Designing a minibinder for the DNA binding domain of a methylguanine methyltransferase

The target is the DNA binding domain of 6-O-methylguanine DNA methyltransferase from Planctomycetota, one of a family of proteins that repair alkylated guanine.

Target sequence: MLTEFQLKMENAVLGLRPGEVVSFGDIAAAAGRPAAARAAGRMLSQSMDTLPWWRVVYSDGQLPPCNPSVQAERLAEEGVQLAAFRVVRSPLGRFKK

The site centers on a target loop running from Gln62 to Asn67, followed by Pro68 and Ser69 in a helix. Phe85 lies to one side, and Met48, Asp49 and Trp53 to the other. The binder has 78 residues and meets this surface with its third and fourth helices and the loop before the third.

Starting binder: SGPSPEEVREFVERAARILRAKGIEVTERTLEKLEISIANYPHKEDAEYFLEALAKSDDPMDVVEEHYRFTLSMLRNQ

Folding the sequences together gives this model.
Amino acid sequence: MLTEFQLKMENAVLGLRPGEVVSFGDIAAAAGRPAAARAAGRMLSQSMDTLPWWRVVYSDGQLPPCNPSVQAERLAEEGVQLAAFRVVRSPLGRFKK
Amino acid sequence: SGPSPEEVREFVERAARILRAKGIEVTERTLEKLEISIANYPHKEDAEYFLEALAKSDDPMDVVEEHYRFTLSMLRNQ
């Protein structure tokens, strides 16, 4: 059974659009627990079949180490600009500049 | 292209050395998880990035376990 906090995090991730990139901390904050970025990461690692996990990165734009090439490719297809394994600019979200 | 079988062995050995330097016992199961995870990277750059993350981590076994779980999930989706 999912807790209310876990459901809120899932809903926040499901609401992300193509080209929208946020951080794990942003997801945790949207669910009411801004200090719980690690919990957002664990949720995503367990729900990769159902959630757009590739749209969530570290707050400085670095990709998690799981399979950064897969994540980078998906982000680039959505118009996100990367330098190596770091998001530089995205159409929407934290890196919109 | 992904790492060759020889390169996979080298990356696994490097990962094991990092874990041992942090005081972690490297079991046969841990080596198997590392091998499966690393062998499924699309590029060697992924493996180098993983080793950097492992070296920086305060909880390196969590990094190994999350990576392995991600790999299994990707294989199920093929």

The structures are computed, and every effect on binding is judged from a model's assessment of the interface, with nothing measured. Each mutant is made from, and compared with, the best design so far, called the reference.

1. The edit is Tyr41 to Ile, in the binder's loop, where the tyrosine hydrogen-bonds to the backbone of target Pro65 and rests against target Asn67. The mutant ranks far better and becomes the reference. Ile41 only grazes Asn67, but binder Pro42 and Asp46 now settle against that residue, while binder His67 loses its hydrogen bond to target Cys66. The smaller side chain may let its neighbors sit closer, though its own contacts do not explain the gain.

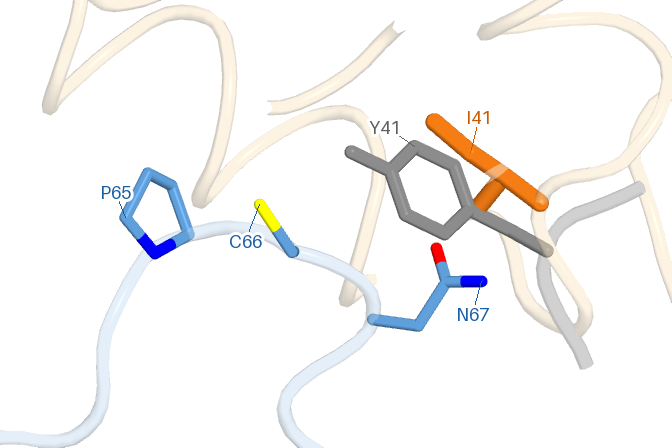
Tyr41 to Ile near target Pro65, Cys66 and Asn67, with the old side chain in gray, the new one in orange and target residues in blue. Each close-up shows one of several predicted models, with close polar atoms joined by dashes; some don't hold up in repeat predictions, and the text doesn't count them.

2. Pro42 to Asp changes the next loop residue, which now lies against target Asn67. The calculation disfavors it, so the proline stays. Asp42 finds no lasting partner and binder Asp46 also loses Asn67, although binder His43 moves against target Ser69. Proline restricts the backbone, and probably holds the loop in a shape that fits around Asn67.

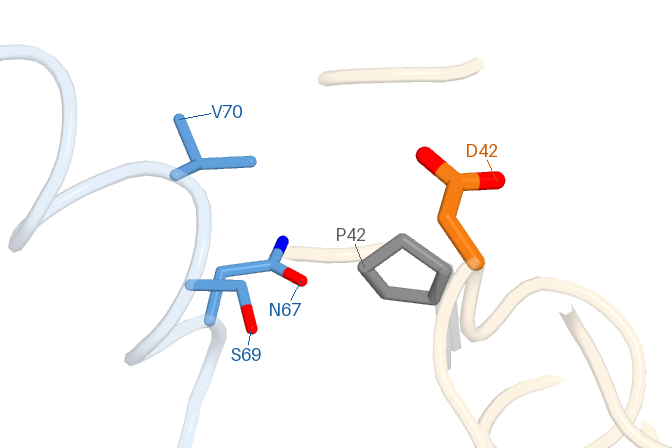
Pro42 to Asp, with target Asn67, Ser69 and Val70.

3. His43 to Arg replaces a loop residue that just brushes target Ser69. This mutant is predicted to bind more tightly, and Arg43 is carried forward. The arginine touches Ser69 just as lightly and nothing else shifts, so the contacts leave the improvement unexplained.

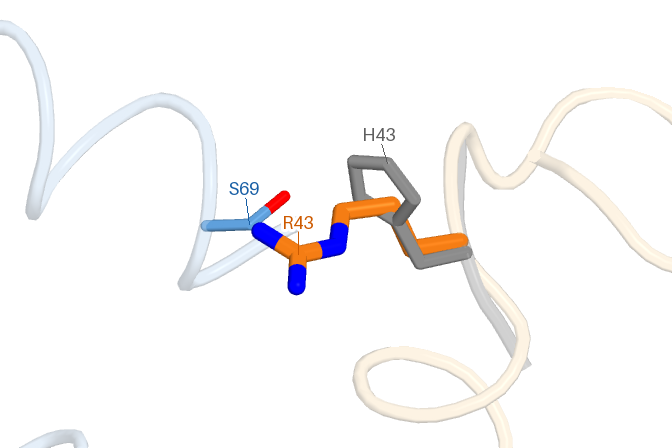
His43 to Arg beside target Ser69.

4. Three edits come together on the fourth helix: Arg69 to Met, Phe70 to His and Arg76 to Glu. Arg69 leans on target Gln46, Phe70 sits among target Met48, Trp53, Cys66 and Asn67, and Arg76 forms a salt bridge with target Asp49. The combination underperforms by a wide margin in silico and is dropped. His70 keeps the same neighbors and adds a hydrogen bond to Asn67, but Met69 hardly reaches the target and Glu76 has no stable contact. A polar ring in a largely nonpolar pocket and a broken salt bridge are both plausible costs, which this mutant cannot separate.

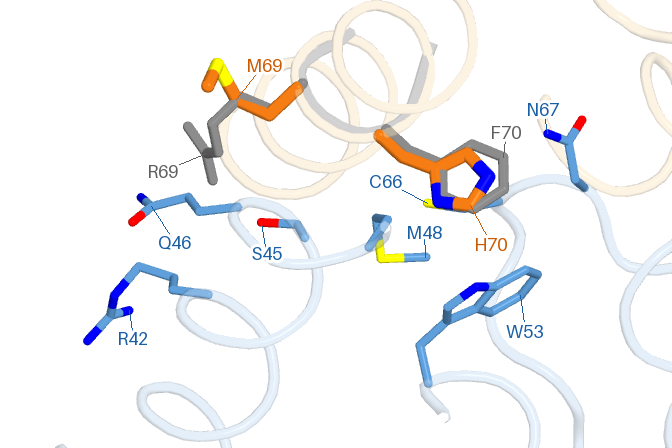
Phe70 to His and Arg69 to Met, with target residues including Gln46, Met48, Trp53, Cys66 and Asn67.

5. Pro42 to Ser puts a small, neutral residue where the loop's proline meets target Asn67. It ranks far worse, and the reference stands. Ser42 only skims Asn67, and binder Asp46 again loses its contact there. Since a charged and a neutral replacement both fall behind, the likely common cause is the loss of proline's rigid ring.

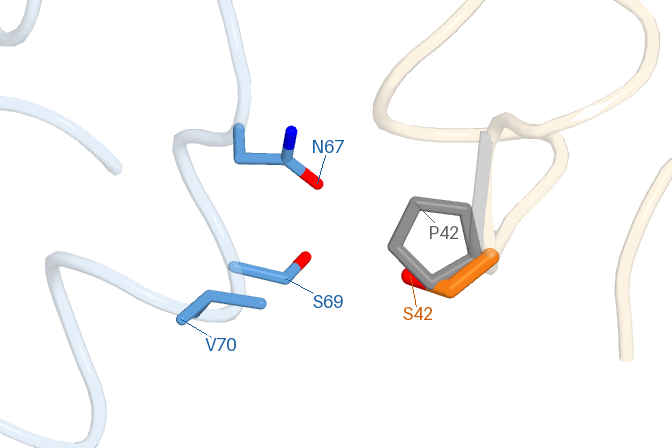
Pro42 to Ser, with target Asn67, Ser69 and Val70.

6. Asp46 to Glu lengthens an acidic side chain on the third helix. The aspartate fits against target Asn67, Pro68 and Ser69, hydrogen-bonding to both the backbone and the side chain of Ser69. The mutant is predicted to bind more weakly and is set aside. Glu46 keeps the side-chain bond but loses the backbone one and reaches toward target Phe85. Binder Pro42 and Glu45 lose their contacts, and new ones elsewhere, including a salt bridge from binder Asp62 to target Arg42, do not compensate. Aspartate appears to have just the length to engage both parts of Ser69.

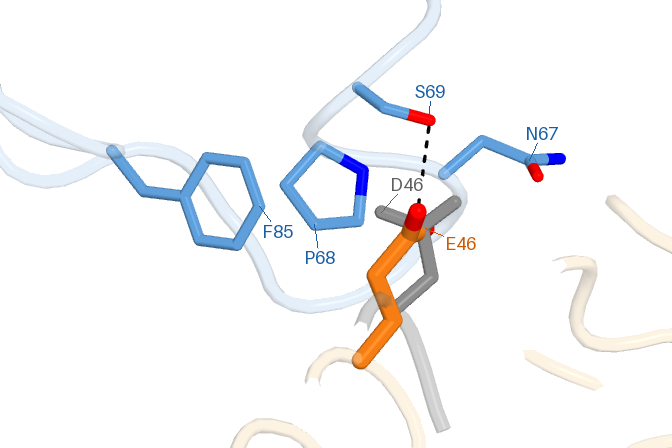
Asp46 to Glu, with target Asn67, Pro68, Ser69 and Phe85.

7. Phe70 to Leu changes the fourth-helix residue surrounded by target Met48, Trp53, Cys66 and Asn67. The calculation strongly disfavors it, and Phe70 is retained. Leu70 still meets Met48 and Cys66 and picks up target Ser45, but no longer reaches Trp53 or Asn67. Binder Ser73 also comes away from Met48. Being hydrophobic seems insufficient here, as the pocket probably needs a broad, flat ring to span it.

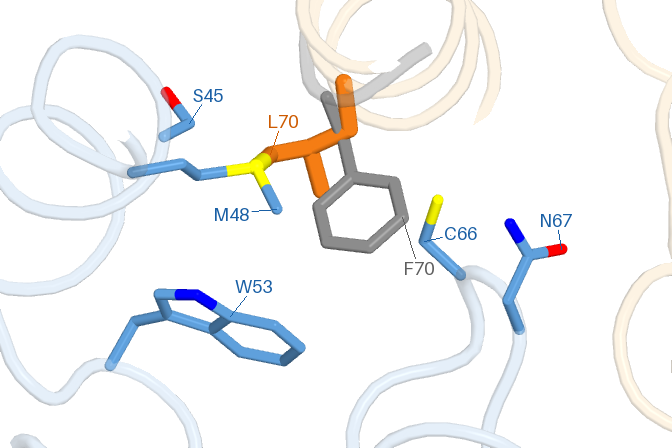
Phe70 to Leu among target Ser45, Met48, Trp53, Cys66 and Asn67.

8. This mutant combines Arg43 to Gln in the loop, Ala53 to Met on the third helix and Ser73 to Asp on the fourth. Arg43 grazes target Ser69, Ala53 rests on target Pro65, and Ser73 on target Met48. It ranks worse, and none of the edits is kept. All those contacts survive, and Met53 adds one with target Tyr58, so the cause is unclear. The binder's more negative charge or crowding near Pro65 could contribute.

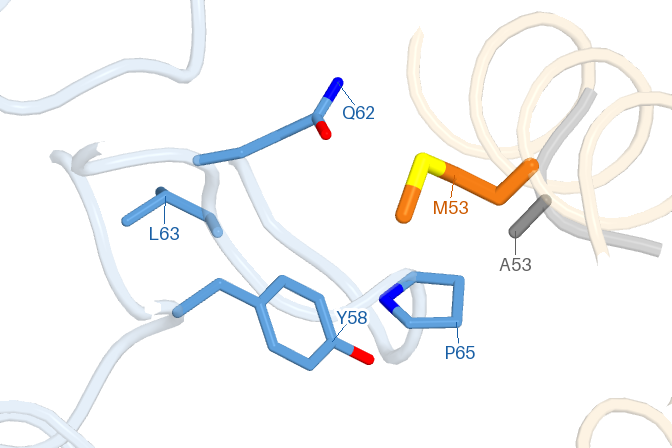
Ala53 to Met, with target Tyr58, Gln62, Leu63 and Pro65.

9. Asn77 to Tyr alters the end of the fourth helix, where the asparagine lies against target Asp49. The mutant ranks about level with the reference, which is unchanged. Tyr77 rests on the same aspartate, while binder Arg69 comes near the similarly charged target Arg42. This peripheral position seems to have room for a ring without gaining from it.

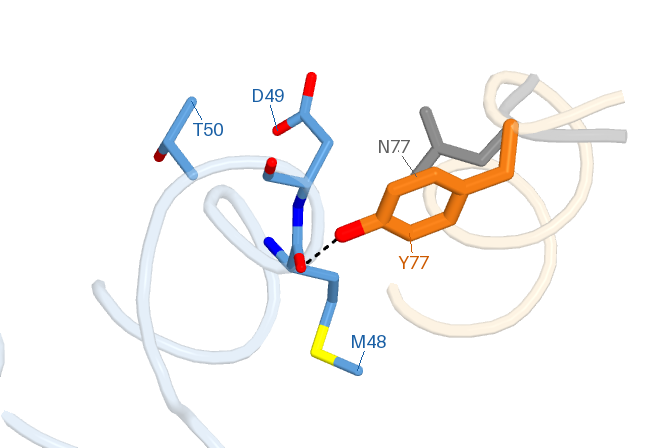
Asn77 to Tyr, with target Met48, Asp49 and Thr50.

10. Arg76 to Leu replaces the fourth-helix residue that forms a salt bridge with target Asp49. Predicted binding is weaker, so the arginine stays. Leu76 makes no lasting contact, and binder Ser73 slips off target Met48. The charge pair probably helps hold this end of the helix down in the reference, and its loss may account for part of the result for mutant 4.

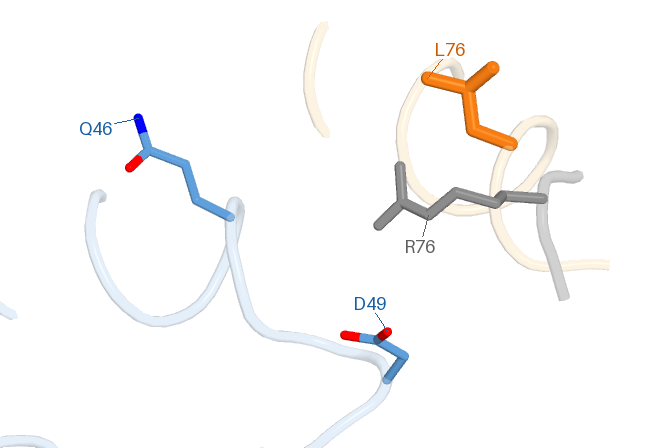
Arg76 to Leu, with target Gln46 and Asp49.

11. Tyr49 to Glu falls in the third helix. The tyrosine lies across target Leu63, Pro65, Pro68 and Phe85, and hydrogen-bonds to target Gln62 and the backbone of Leu63. The mutant ranks far worse and is discarded. The binder can no longer be placed reliably on the target, so there are no new contacts to read. Tyrosine likely acts as an anchor, with a ring for the nonpolar surface and a hydroxyl that can donate a hydrogen bond, neither of which a charged glutamate supplies.

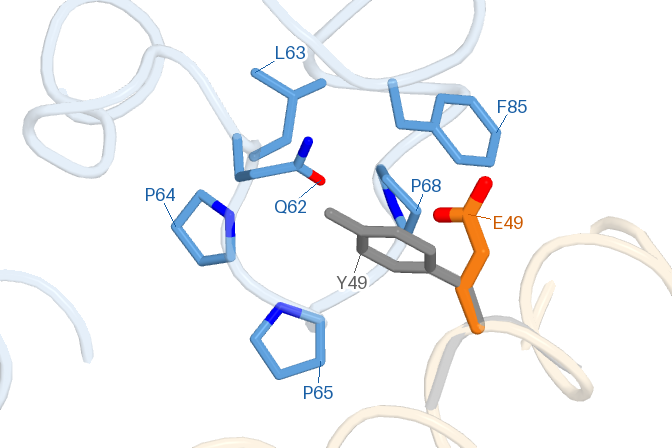
Tyr49 to Glu, overlaid on the reference's pose, with target Gln62, Leu63, Pro64, Pro65, Pro68 and Phe85.

12. Phe50 to Gln changes the next residue of that helix, which has only glancing contact with target Pro65. It heavily underperforms in silico and is not kept. Here too the calculation finds no dependable arrangement of the complex. So little direct contact cannot explain the loss, but a nonpolar residue here may support the binder's own core and so position its helices.

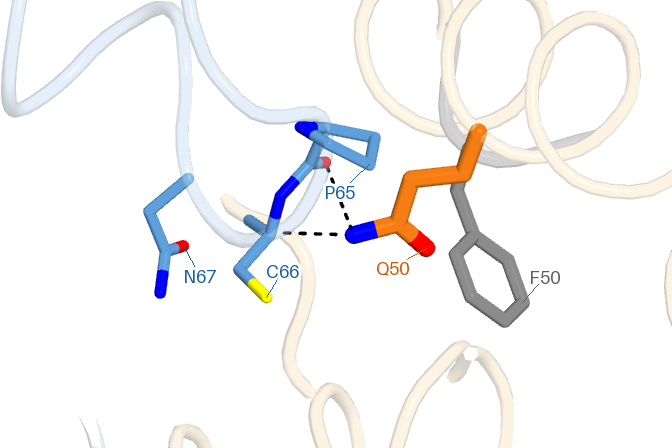
Phe50 to Gln, with target Pro65, Cys66 and Asn67.

13. Asp62 to Tyr is on the fourth helix, where the aspartate only just reaches target Arg38. The calculation has no real preference between them, and Asp62 remains. Tyr62 lies more fully against the arginine, so a ring contact may simply be replacing a loose attraction between opposite charges.

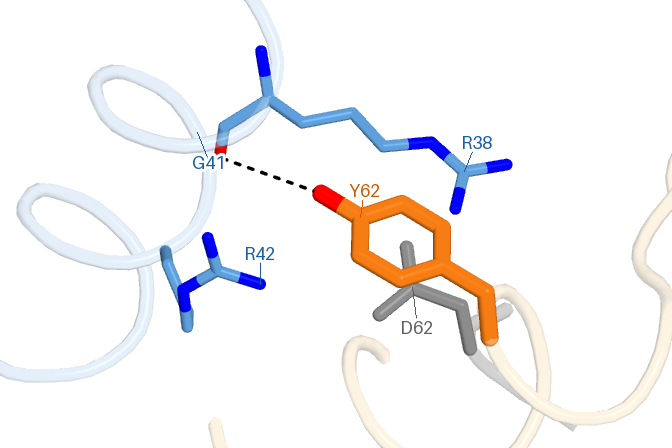
Asp62 to Tyr, with target Arg38, Gly41 and Arg42.

14. Ile41 to Tyr, Phe50 to Leu and His67 to Val all face the target's central loop. Ile41 and Phe50 lightly touch target Asn67 and Pro65 respectively, while His67, on the fourth helix, rests on target Cys66. The mutant outperforms the reference in silico and takes its place. Tyr41 regains its hydrogen bond to the Pro65 backbone and its contact with Asn67, and Leu50 and Val67 both press on Pro65. Binder Ser73 gains a hydrogen bond to the backbone of target Ser45, although binder Asp46 sits less snugly and binder Asp59 loses a salt bridge to target Arg38. A closer nonpolar fit around Pro65 is a reasonable explanation, but no single edit can take the credit. Given mutant 1, tyrosine may suit these new neighbors better, or the other edits may outweigh its cost.

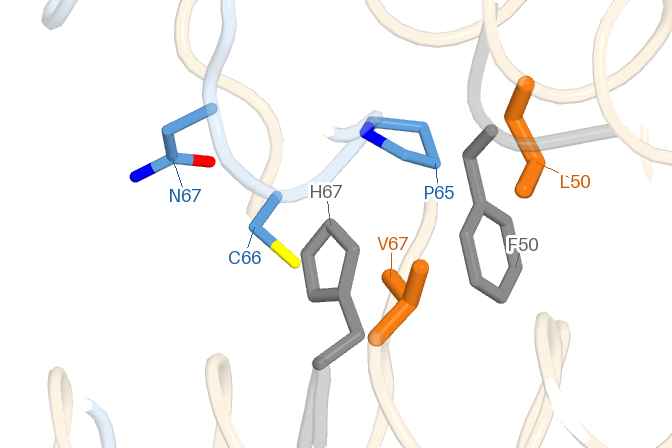
His67 to Val and Phe50 to Leu, with target Pro65, Cys66 and Asn67.

15. Asp46 to Ser shortens the third-helix residue that touches target Pro68 and hydrogen-bonds to the backbone and side chain of target Ser69. The edit is disfavored by the calculation and left behind. Ser46 keeps Pro68 and the side-chain bond but loses the backbone bond, and binder Tyr41 comes off target Asn67. Glutamate loses the same backbone bond, which supports the idea that aspartate's geometry matters.

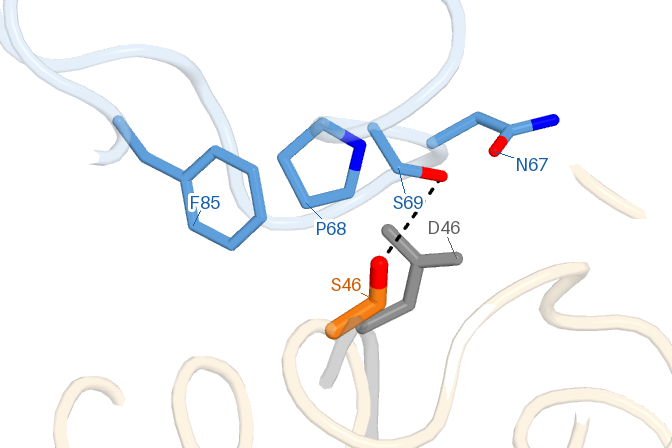
Asp46 to Ser, with target Asn67, Pro68, Ser69 and Phe85.

16. The edits are Tyr41 to His, Glu45 to Val and Phe70 to Tyr. Tyr41 engages target Pro65 and Asn67, Glu45 on the third helix lies against target Phe85, and Phe70 fills the pocket beside target Trp53. Binding is predicted to be much weaker, and the reference holds. Val45 and Tyr70 keep their predecessors' partners, but His41 loses the Pro65 hydrogen bond and scarcely meets Asn67. Binder Arg43 loses its contact with target Ser69, and binder Ser73 its bond to target Ser45. A looser loop or a hydroxyl buried in the pocket could be responsible, but neither is tested alone.

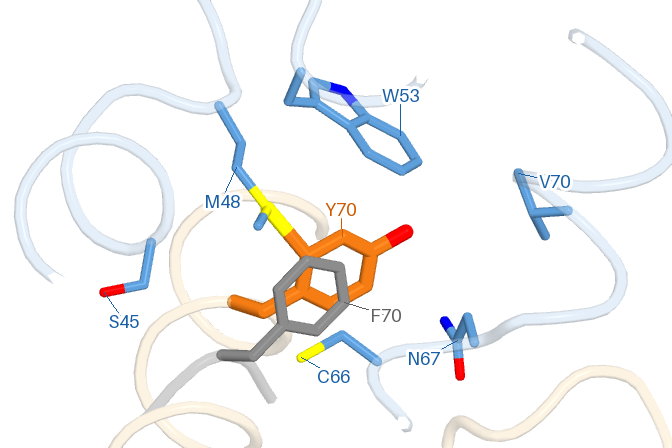
Phe70 to Tyr among target Ser45, Met48, Trp53, Cys66, Asn67 and Val70.

17. Phe70 to Leu is now made in the reference carrying Tyr41, Leu50 and Val67, where the ring still contacts target Met48, Trp53, Cys66 and Asn67. The mutant ranks far worse and is not adopted. Leucine again trades Trp53 and Asn67 for target Ser45, and binder Tyr41 loses Asn67 as well. The same pattern in two backgrounds suggests that the preference comes from the pocket itself.

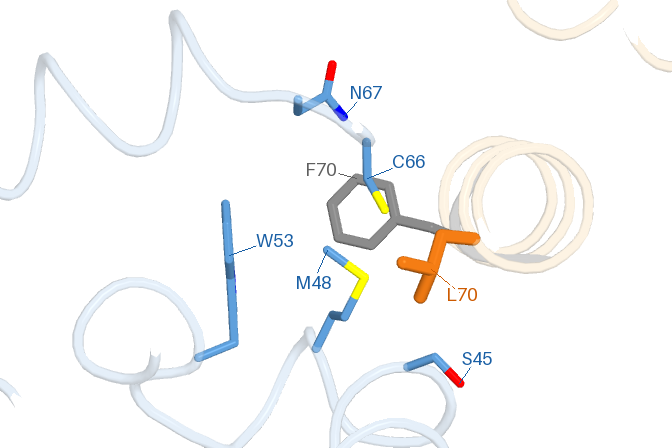
Phe70 to Leu, with target Ser45, Met48, Trp53, Cys66 and Asn67.

The best design overall is mutant 14, which ranks far better than the start and has a confidently predicted interface. With position 41 back to tyrosine, its net edits are His43 to Arg, Phe50 to Leu and His67 to Val.

Final binder: SGPSPEEVREFVERAARILRAKGIEVTERTLEKLEISIANYPRKEDAEYLLEALAKSDDPMDVVEEVYRFTLSMLRNQ

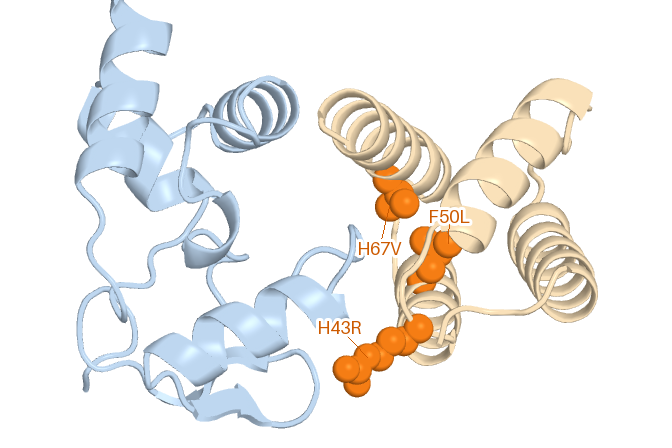
The whole final complex, with the target in pale blue, the binder in pale orange and side chains that differ from the start as orange spheres.

The predictions favor a binder with two aromatic anchors. Tyr49 covers target Leu63, Pro65, Pro68 and Phe85 while bonding to the Leu63 backbone, and Phe70 spans target Met48, Trp53, Cys66 and Asn67. Nearby, they favor aspartate at binder position 46 to engage target Ser69, proline at 42 against target Asn67, and arginine over histidine at 43. Target Pro65 is best served in this series by the nonpolar set of binder Leu50, Ala53 and Val67 together with Tyr41, although isoleucine is much preferred at 41 in the starting background.

The predictions argue against leucine at binder position 70, a charged replacement for Tyr49, a polar residue at 50, a longer or shorter side chain at 46, and the loss of Pro42. Histidine and tyrosine at 70 are suspect too, though each appears only alongside other edits. Arginine is preferred to leucine at 76, even though its salt bridge is not among the final design's contacts. Binder positions 62 and 77 accept tyrosine with no clear predicted benefit, so extra bulk at the edges appears to matter less than a close fit around the target's central loop.